Researcher: How does a small protein grip a site that mixes positive and negative charges with hydrophobic patches, when burying a charge without a partner is costly? The target is arsenate reductase from Streptococcus, and the binder has 93 residues.

Target sequence: MEKLRVYFNPACSKCKKLQVLLAGKDLEVDWVNYLENPLSKPDIERLLAKMGAQPSALIRLSPEEQSQFSEEDLLQMMVDNPALLNRPIVERKGAAFLCRPLEIIQEKMPDYDWSEYL

Starting binder: NNDPDDPDSEAGRAERARNAASAKAYRLLLTARRRGLSLTDPRLIRRVFRTLRNAHSIENAQIAIARFKRSASPTIRRVGRLLERRLRRFIGQ

The two are predicted to dock like this:
């Protein structure tokens, strides 16, 4: 049974749908409410490294709003204000991805059958 | 509806406005830091407060300030406490 960690907001509809989608799979899921348990700077850096991404790929701001900030600024903003973190984020042992839209899971986790619910 | 993922919902619009206002607030704080100014300077805190107050509603401003108070950064937490004091005065306590 594979273990996953999912960073989520329980009020978010995509996060609710992901909970349903994962409940039918042979997975052990650790659900982390990042608004109640904010990620440290090293935590966000680990996720970005696993994603192969820059902070701009994770922050909940428009490109226009982001344009006045360096990537290091954007990283620090997410550390300082957890509400700016985009969600849901799925973390595996060697990889991570932003599961938005939910259909991305088909690409990122092809070893599971998603056809019944997607 | 109250779905923050629906951009046409009240909850979605409120969250968008909070995030936009928070970004503007951080721009003011970063500019001050680069100039060597104290982040707790009363004039800076007043400007940051006005930015967050304009974030859709008073409830929305309360949420944004509460999130500053929960920051991992001690300095940002102190900024959040100063902003909360201003909000209390603004709404008549």
């Amino acid at each position: 049974m594979e273990k996953l960690r999912v960073y989520f907001n329980p009020a978010c509809s995509k996060c609710k749908k992901l909970q349903v989608l994962l409940a039918g799979k042979d997975l052990e899921v650790d659900w982390v409410n990042y608004l109640e348990n904010p990620l440290s700077k090293p935590d966000i850096e680990r996720l970005l490294a696993k994603m192969g991404a820059q902070p701009s790929a994770l922050i909940r701001l428009s490109p226009e709003e982001q344009s006045q900030f360096s990537e290091e600024d954007l990283l620090q903003m997410m550390v300082d204000n957890p509400a700016l973190l985009n969600r849901p984020i799925v973390e595996r042992k060697g990889a991570a991805f932003l599961c938005r839209p939910l259909e991305i899971i088909q690409e990122k986790m092809p070893d599971y059958d998603w056809s019944e619910y997607l | 509806n109250n779905d923050p993922d629906d951009p046409d919902s009240e909850a979605g619009r409120a969250e968008r406005a909070r995030n936009a206002a928070s970004a503007k607030a951080y721009r003011l704080l970063l500019t001050a830091r680069r100039r060597g100014l104290s982040l707790t300077d009363p004039r800076l805190i007043r400007r940051v407060f006005r930015t967050l107050r304009n974030a859709h509603s008073i409830e929305n401003a309360q949420i944004a300030i509460a999130r500053f108070k929960r920051s991992a950064s001690p300095t940002i937490r102190r900024v959040g406490r100063l902003l909360e004091r201003r909000l209390r005065r603004f709404i008549g306590q």

Modeller: The structures and binding outcomes here are all predictions, with no measurements behind them. Each binder mutant is compared with the parent, the best design so far, and only improvements carry forward.

Researcher: In helix 1, E15 forms salt bridges with target R60 and R87. Does E15Q push affinity up or down?

Modeller: Sharply down, the prediction says, with no reliable pose. Glutamine is similar in size but neutral, so the charge probably matters.

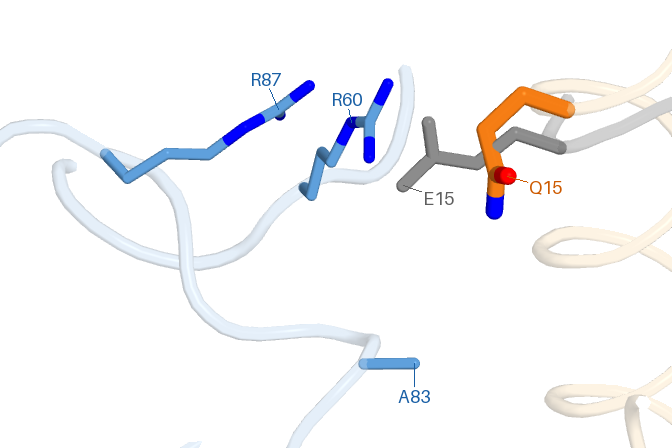
E15Q is shown with the old side chain gray, the new one orange, and target R60, A83 and R87 blue. Here and below, any dashes link polar atoms that lie close in one sampled model; the text follows the consensus of the predictions, so the two can differ.

Researcher: Loop residue D5 touches target C12, hydrogen-bonds to S13 and the S13 and K14 backbone, and pairs with R87 and R100. Assess whether D5Y damages binding.

Modeller: It does; predicted binding suffers badly, and the placement is uncertain. A bulky neutral ring probably cannot replace a carboxylate among so many hydrogen-bond donors.

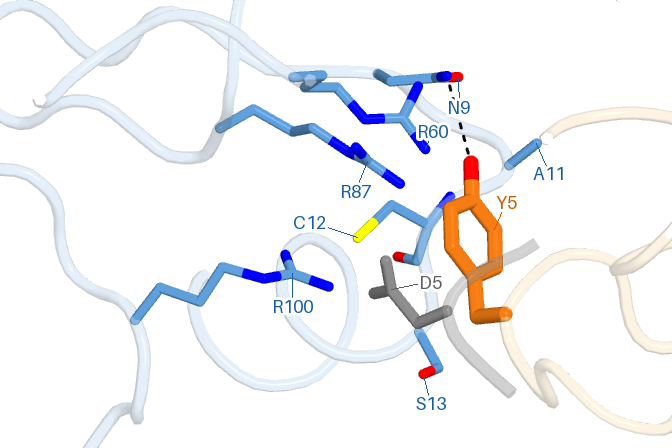
D5Y sits near target C12, S13, R87 and R100.

Researcher: D3, in that loop, hydrogen-bonds to target S13. Suppose D3F were introduced. What would happen?

Modeller: Binding is predicted to weaken. F3 only rests against S13. Binder R33 gains a salt bridge to target D80, but D5 loses its bridge to target R87, and binder R27 its bond to the target's Q68 backbone. These polar losses may outweigh the gains.

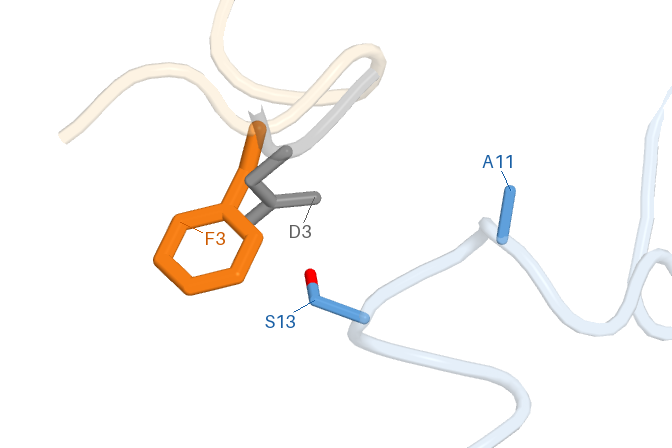
D3F appears with target A11 and S13.

Researcher: Back at E15, between the target arginines, which way does E15K move affinity?

Modeller: Far down in the prediction, leaving no trustworthy pose. Lysine presumably repels both arginines, again suggesting that this position needs an acid.

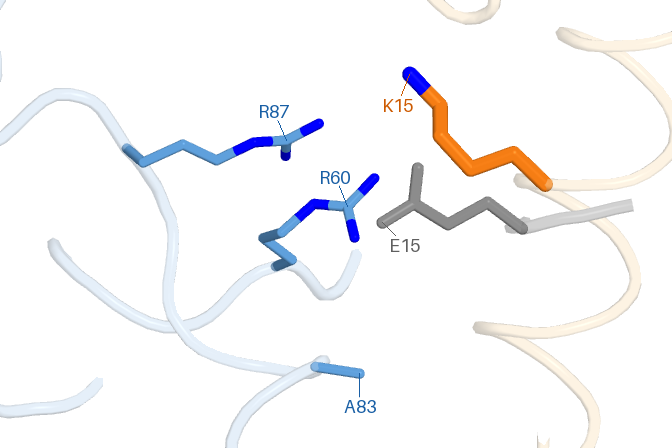
E15K is drawn beside target R60 and R87.

Researcher: Does D5T, replacing the other acid that meets target R87, harm binding?

Modeller: Yes, modelled binding falls steeply, and no dependable pose emerges. Even a small polar replacement falls short, which points to the missing carboxylate.

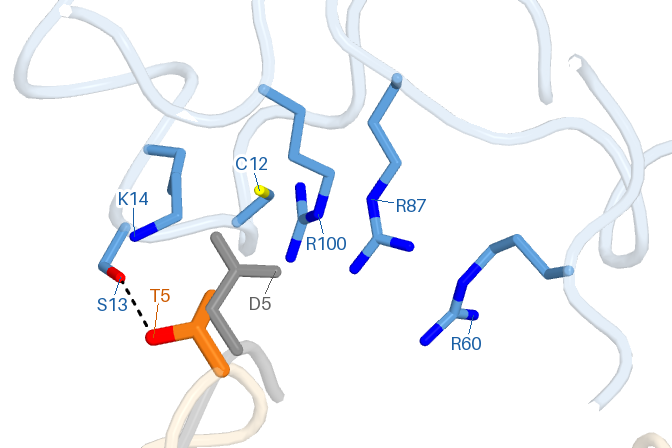
D5T lies among target S13, K14, R87 and R100.

Researcher: Loop residue S71 nestles against target D80, hydrogen-bonding to its side chain and backbone. What would S71E do?

Modeller: Binding is expected to weaken greatly. The pose is unresolved, but a longer, acidic side chain would plausibly crowd and repel D80.

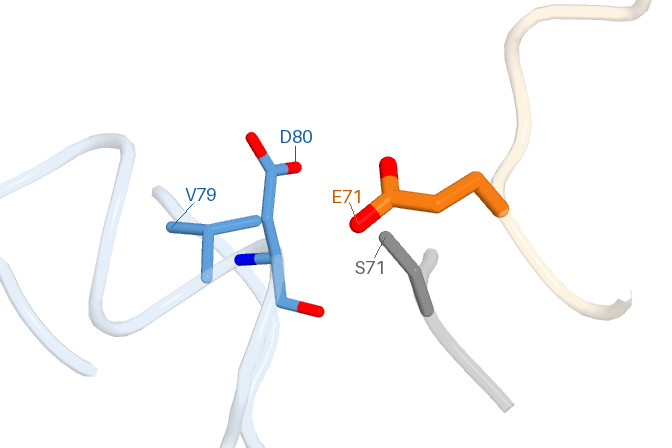
S71E is overlaid on the parent's pose beside target V79 and D80.

Researcher: A23 in helix 1 touches target L61. I'd welcome your opinion on whether A23G raises or lowers affinity.

Modeller: It lowers predicted affinity greatly, with no clear docking. Glycine removes the contacting methyl group and may also loosen the helix.

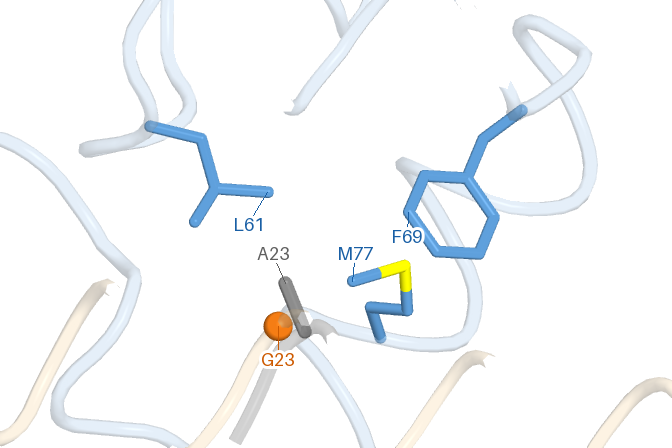
A23G is shown near target L61, F69 and M77.

Researcher: Assess whether D3K, replacing a hydrogen-bond partner of target S13, hurts binding.

Modeller: It does; computed binding suffers, and the pose is uncertain. Lysine may be unwelcome near this positively charged stretch of the target.

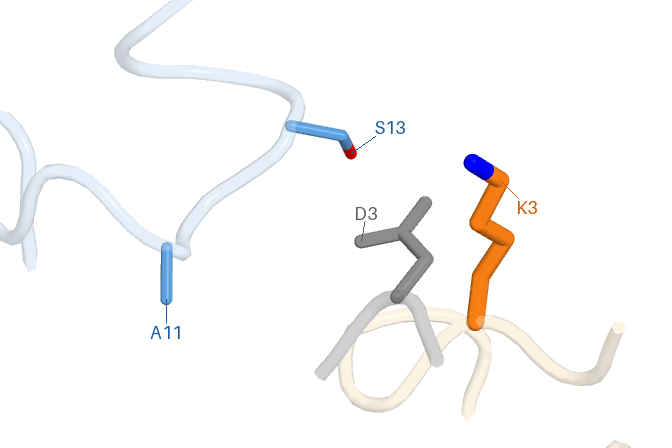
D3K appears beside target A11 and S13.

Researcher: N19 in helix 1 lies against target L84. Suppose we have N19K.

Modeller: Predicted binding would be much weaker. There is no reliable pose to inspect, though lysine's length or charge may fit poorly here.

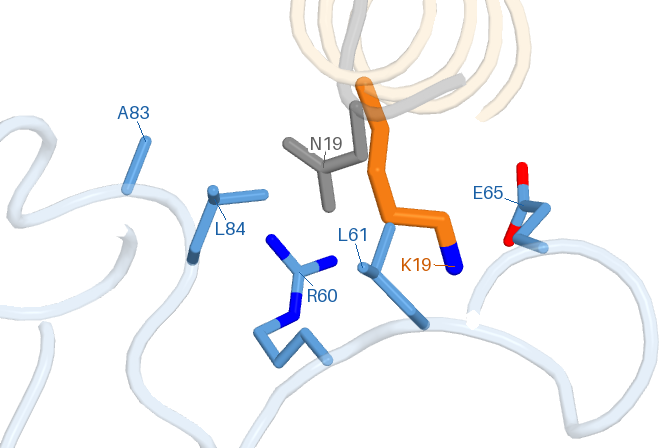
N19K is drawn with target R60, E65 and L84.

Researcher: Does D3I, at the contact with target S13, send affinity up or down?

Modeller: Down a long way, as modelled, with no settled pose. Isoleucine's side chain cannot hydrogen-bond, which probably contributes.

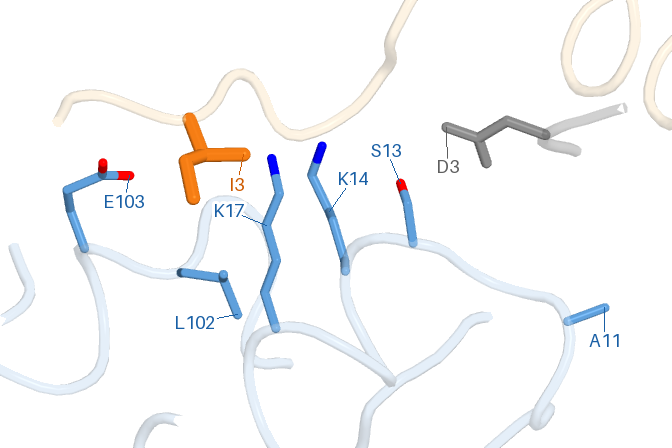
D3I is laid onto the parent's pose near target A11, S13 and K14.

Researcher: Does D3L, at that same contact, damage binding?

Modeller: Severely, by prediction, and the placement is again doubtful. Moving the branch point doesn't help, suggesting that hydrophobic groups suit this spot poorly.

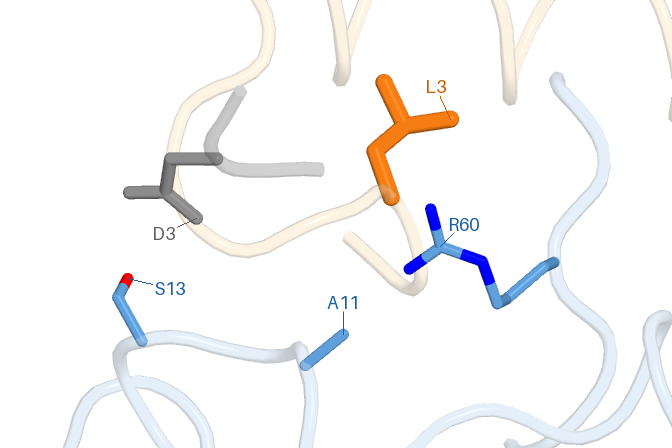
D3L is superimposed on the parent's pose near target A11, S13 and R60.

Researcher: What if D3S offered target S13 a hydroxyl in place of the carboxylate?

Modeller: Binding is expected to weaken, with no convincing pose. Polarity alone seems insufficient in this parent.

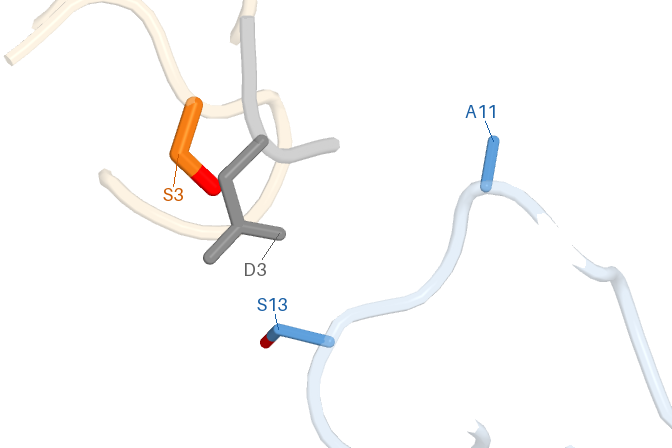
D3S is shown with target A11 and S13.

Researcher: Y26 in helix 1 leans on target M77 and D80. Does Y26W raise or lower affinity?

Modeller: Neither, the prediction suggests, so the parent stays. W26 keeps both contacts. Binder D3 gains contact with target S13 while D5 loses a hydrogen bond there, and binder S71 loses some hold on target D80. The larger ring apparently brings no net benefit.

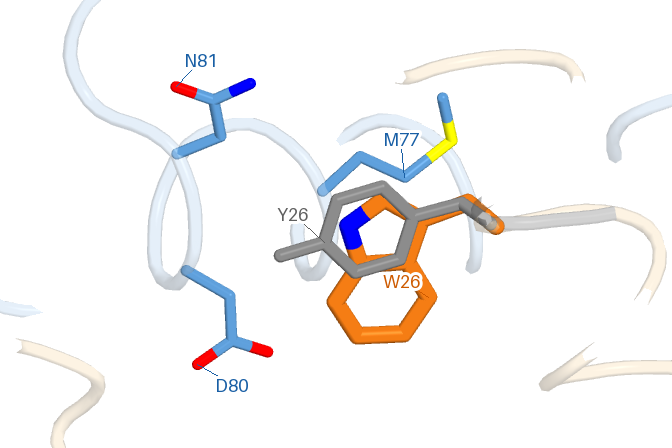
Y26W sits beside target M77, D80 and N81.

Researcher: R67 in helix 3 touches target A83. Assess whether R67N damages binding.

Modeller: It doesn't; predicted binding improves greatly, and this mutant becomes the parent. N67 still touches A83, binder D3 and P4 gain contacts with target S13 and C12 respectively, and binder S71 bonds to the target's V79 backbone. A shorter, neutral residue may let the whole binder seat better.

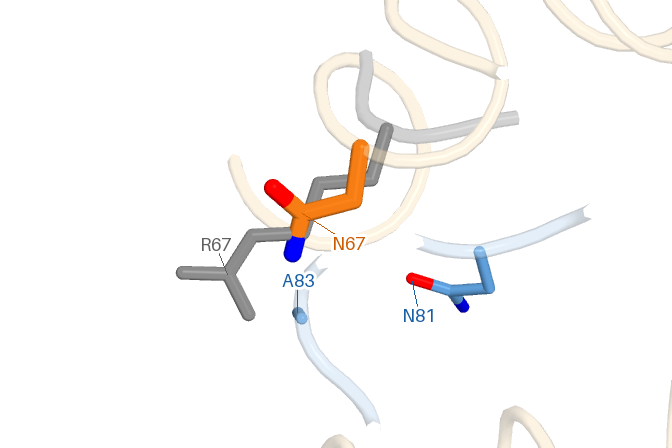
R67N appears with target N81 and A83.

Researcher: N19 now hydrogen-bonds to the target's R60 backbone as well as touching L84. Which way does N19Q push affinity?

Modeller: Steeply down, as computed. Q19 merely touches R60. Binder R27 gains a bond to target Q68, but binder D3 and P4 lose contacts with target S13 and A11. As with lysine, the extra length probably spoils the fit.

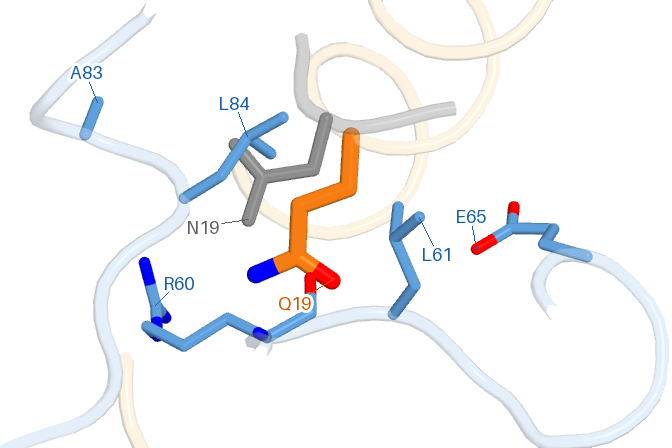
N19Q lies near target R60, L61 and L84.

Researcher: Does N67T, at the contact with target A83, impair binding?

Modeller: It does; modelled binding suffers. T67 touches target N81, P82 and A83, but binder A72 loses its backbone bond to target V79. The branched side chain may shift that neighbouring binder loop.

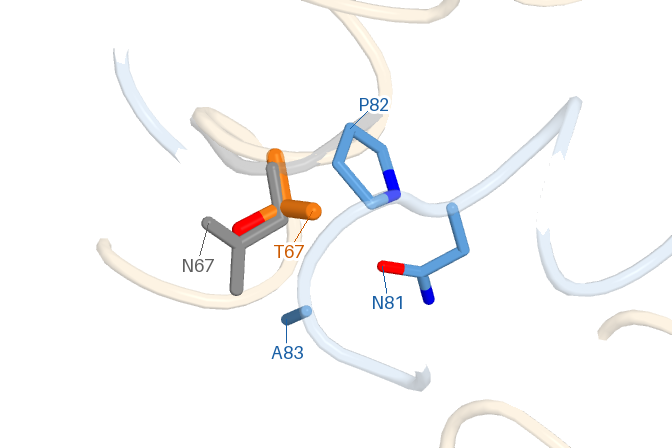
N67T is drawn with target N81, P82 and A83.

Researcher: Loop residue P4 rests on target A11 and C12. Suppose P4L were introduced.

Modeller: Binding is predicted to improve, so P4L joins R67N in the parent. L4 touches only A11, binder D3 loses its packing against target S13, and binder R70 reaches target P82. These contacts don't clearly explain the gain.

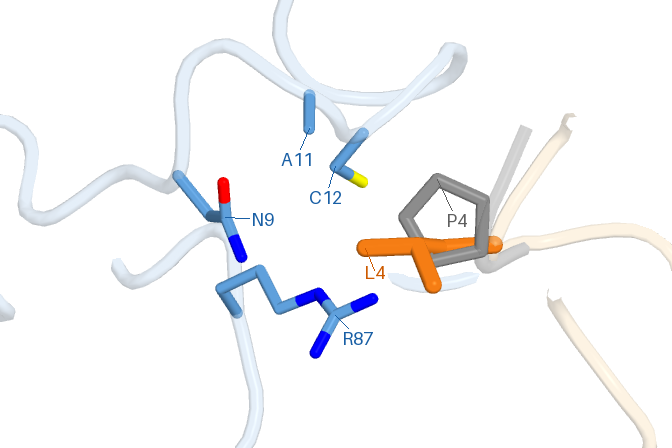
P4L sits near target A11 and C12.

Researcher: Y26 touches target M77 and D80, and now also hydrogen-bonds to D80. Does Y26L move affinity up or down?

Modeller: Up, in the prediction, and the edit is kept. L26 retains both contacts without the hydrogen bond. Binder L30 gains target Q76 and M77, and binder S22 bonds to target N81, though the R70 contact goes. Leucine may let helix 1 settle more snugly than either ring does.

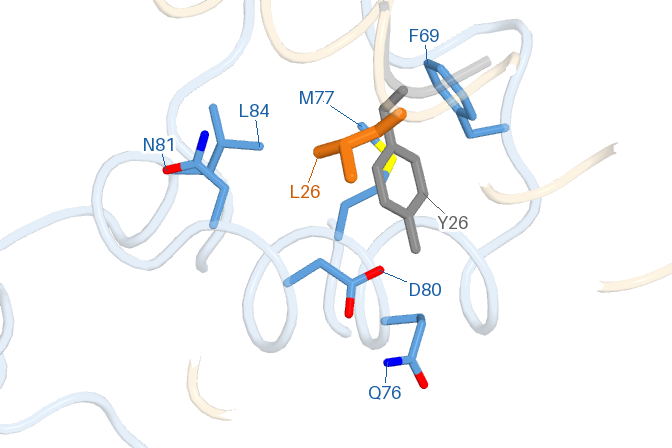
Y26L is shown among target Q76, M77, D80 and N81.

Researcher: D3 now bonds to both the backbone and side chain of target S13. Assess whether D3T damages binding.

Modeller: It doesn't; predicted binding is about the same, and the parent stays. T3 touches S13 without those bonds, and binder S22 loses its bond to target N81. The contacts don't explain this tolerance, and the other D3 edits have a different parent, so threonine may not be special.

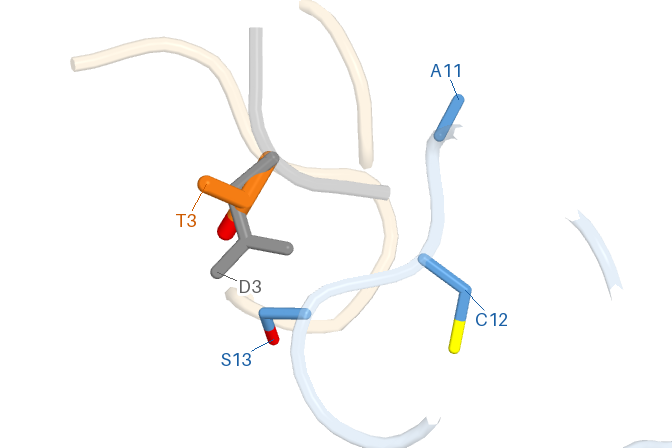
D3T appears beside target A11, C12 and S13.

Researcher: Which design is best overall?

Modeller: The one carrying P4L, Y26L and R67N, which has a confidently modelled interface and is predicted to bind far better than the start.

Final binder: NNDLDDPDSEAGRAERARNAASAKALRLLLTARRRGLSLTDPRLIRRVFRTLRNAHSIENAQIAIANFKRSASPTIRRVGRLLERRLRRFIGQ

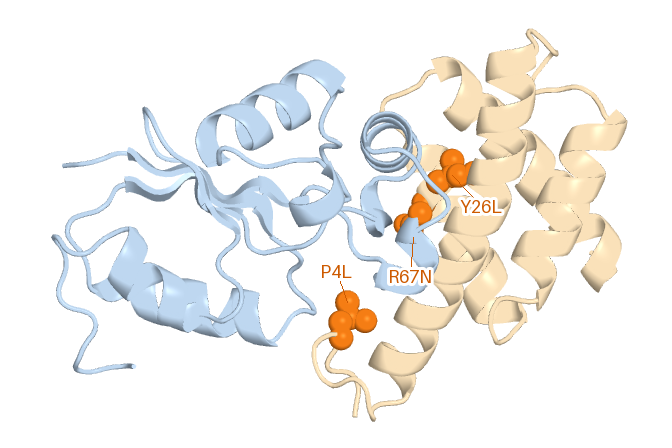
The final complex shows the target in pale blue and the binder in pale orange, with side chains changed from the start as orange spheres.

Researcher: What does this target want from a binder?

Modeller: The predictions favor two acids facing the target's arginines: D5 toward R87 and R100, and E15 toward R60 and R87. They also favor compact residues at the close contacts, with N19 at the target's R60 backbone, A23 on target L61, and S71 at the backbone of target V79 and D80. Asparagine is preferred at binder position 67, beside target A83, and leucine at 4 and 26, against target A11 and M77. Aspartate is the safest choice at 3, though threonine is tolerated in the final design.

They disfavor removing the charge at 5 or 15, lengthening 19, glycine at 23, glutamate at 71, and lysine, serine or large hydrophobic residues at 3. Extra contacts alone are a poor guide, since an edit can cost hydrogen bonds elsewhere in the interface.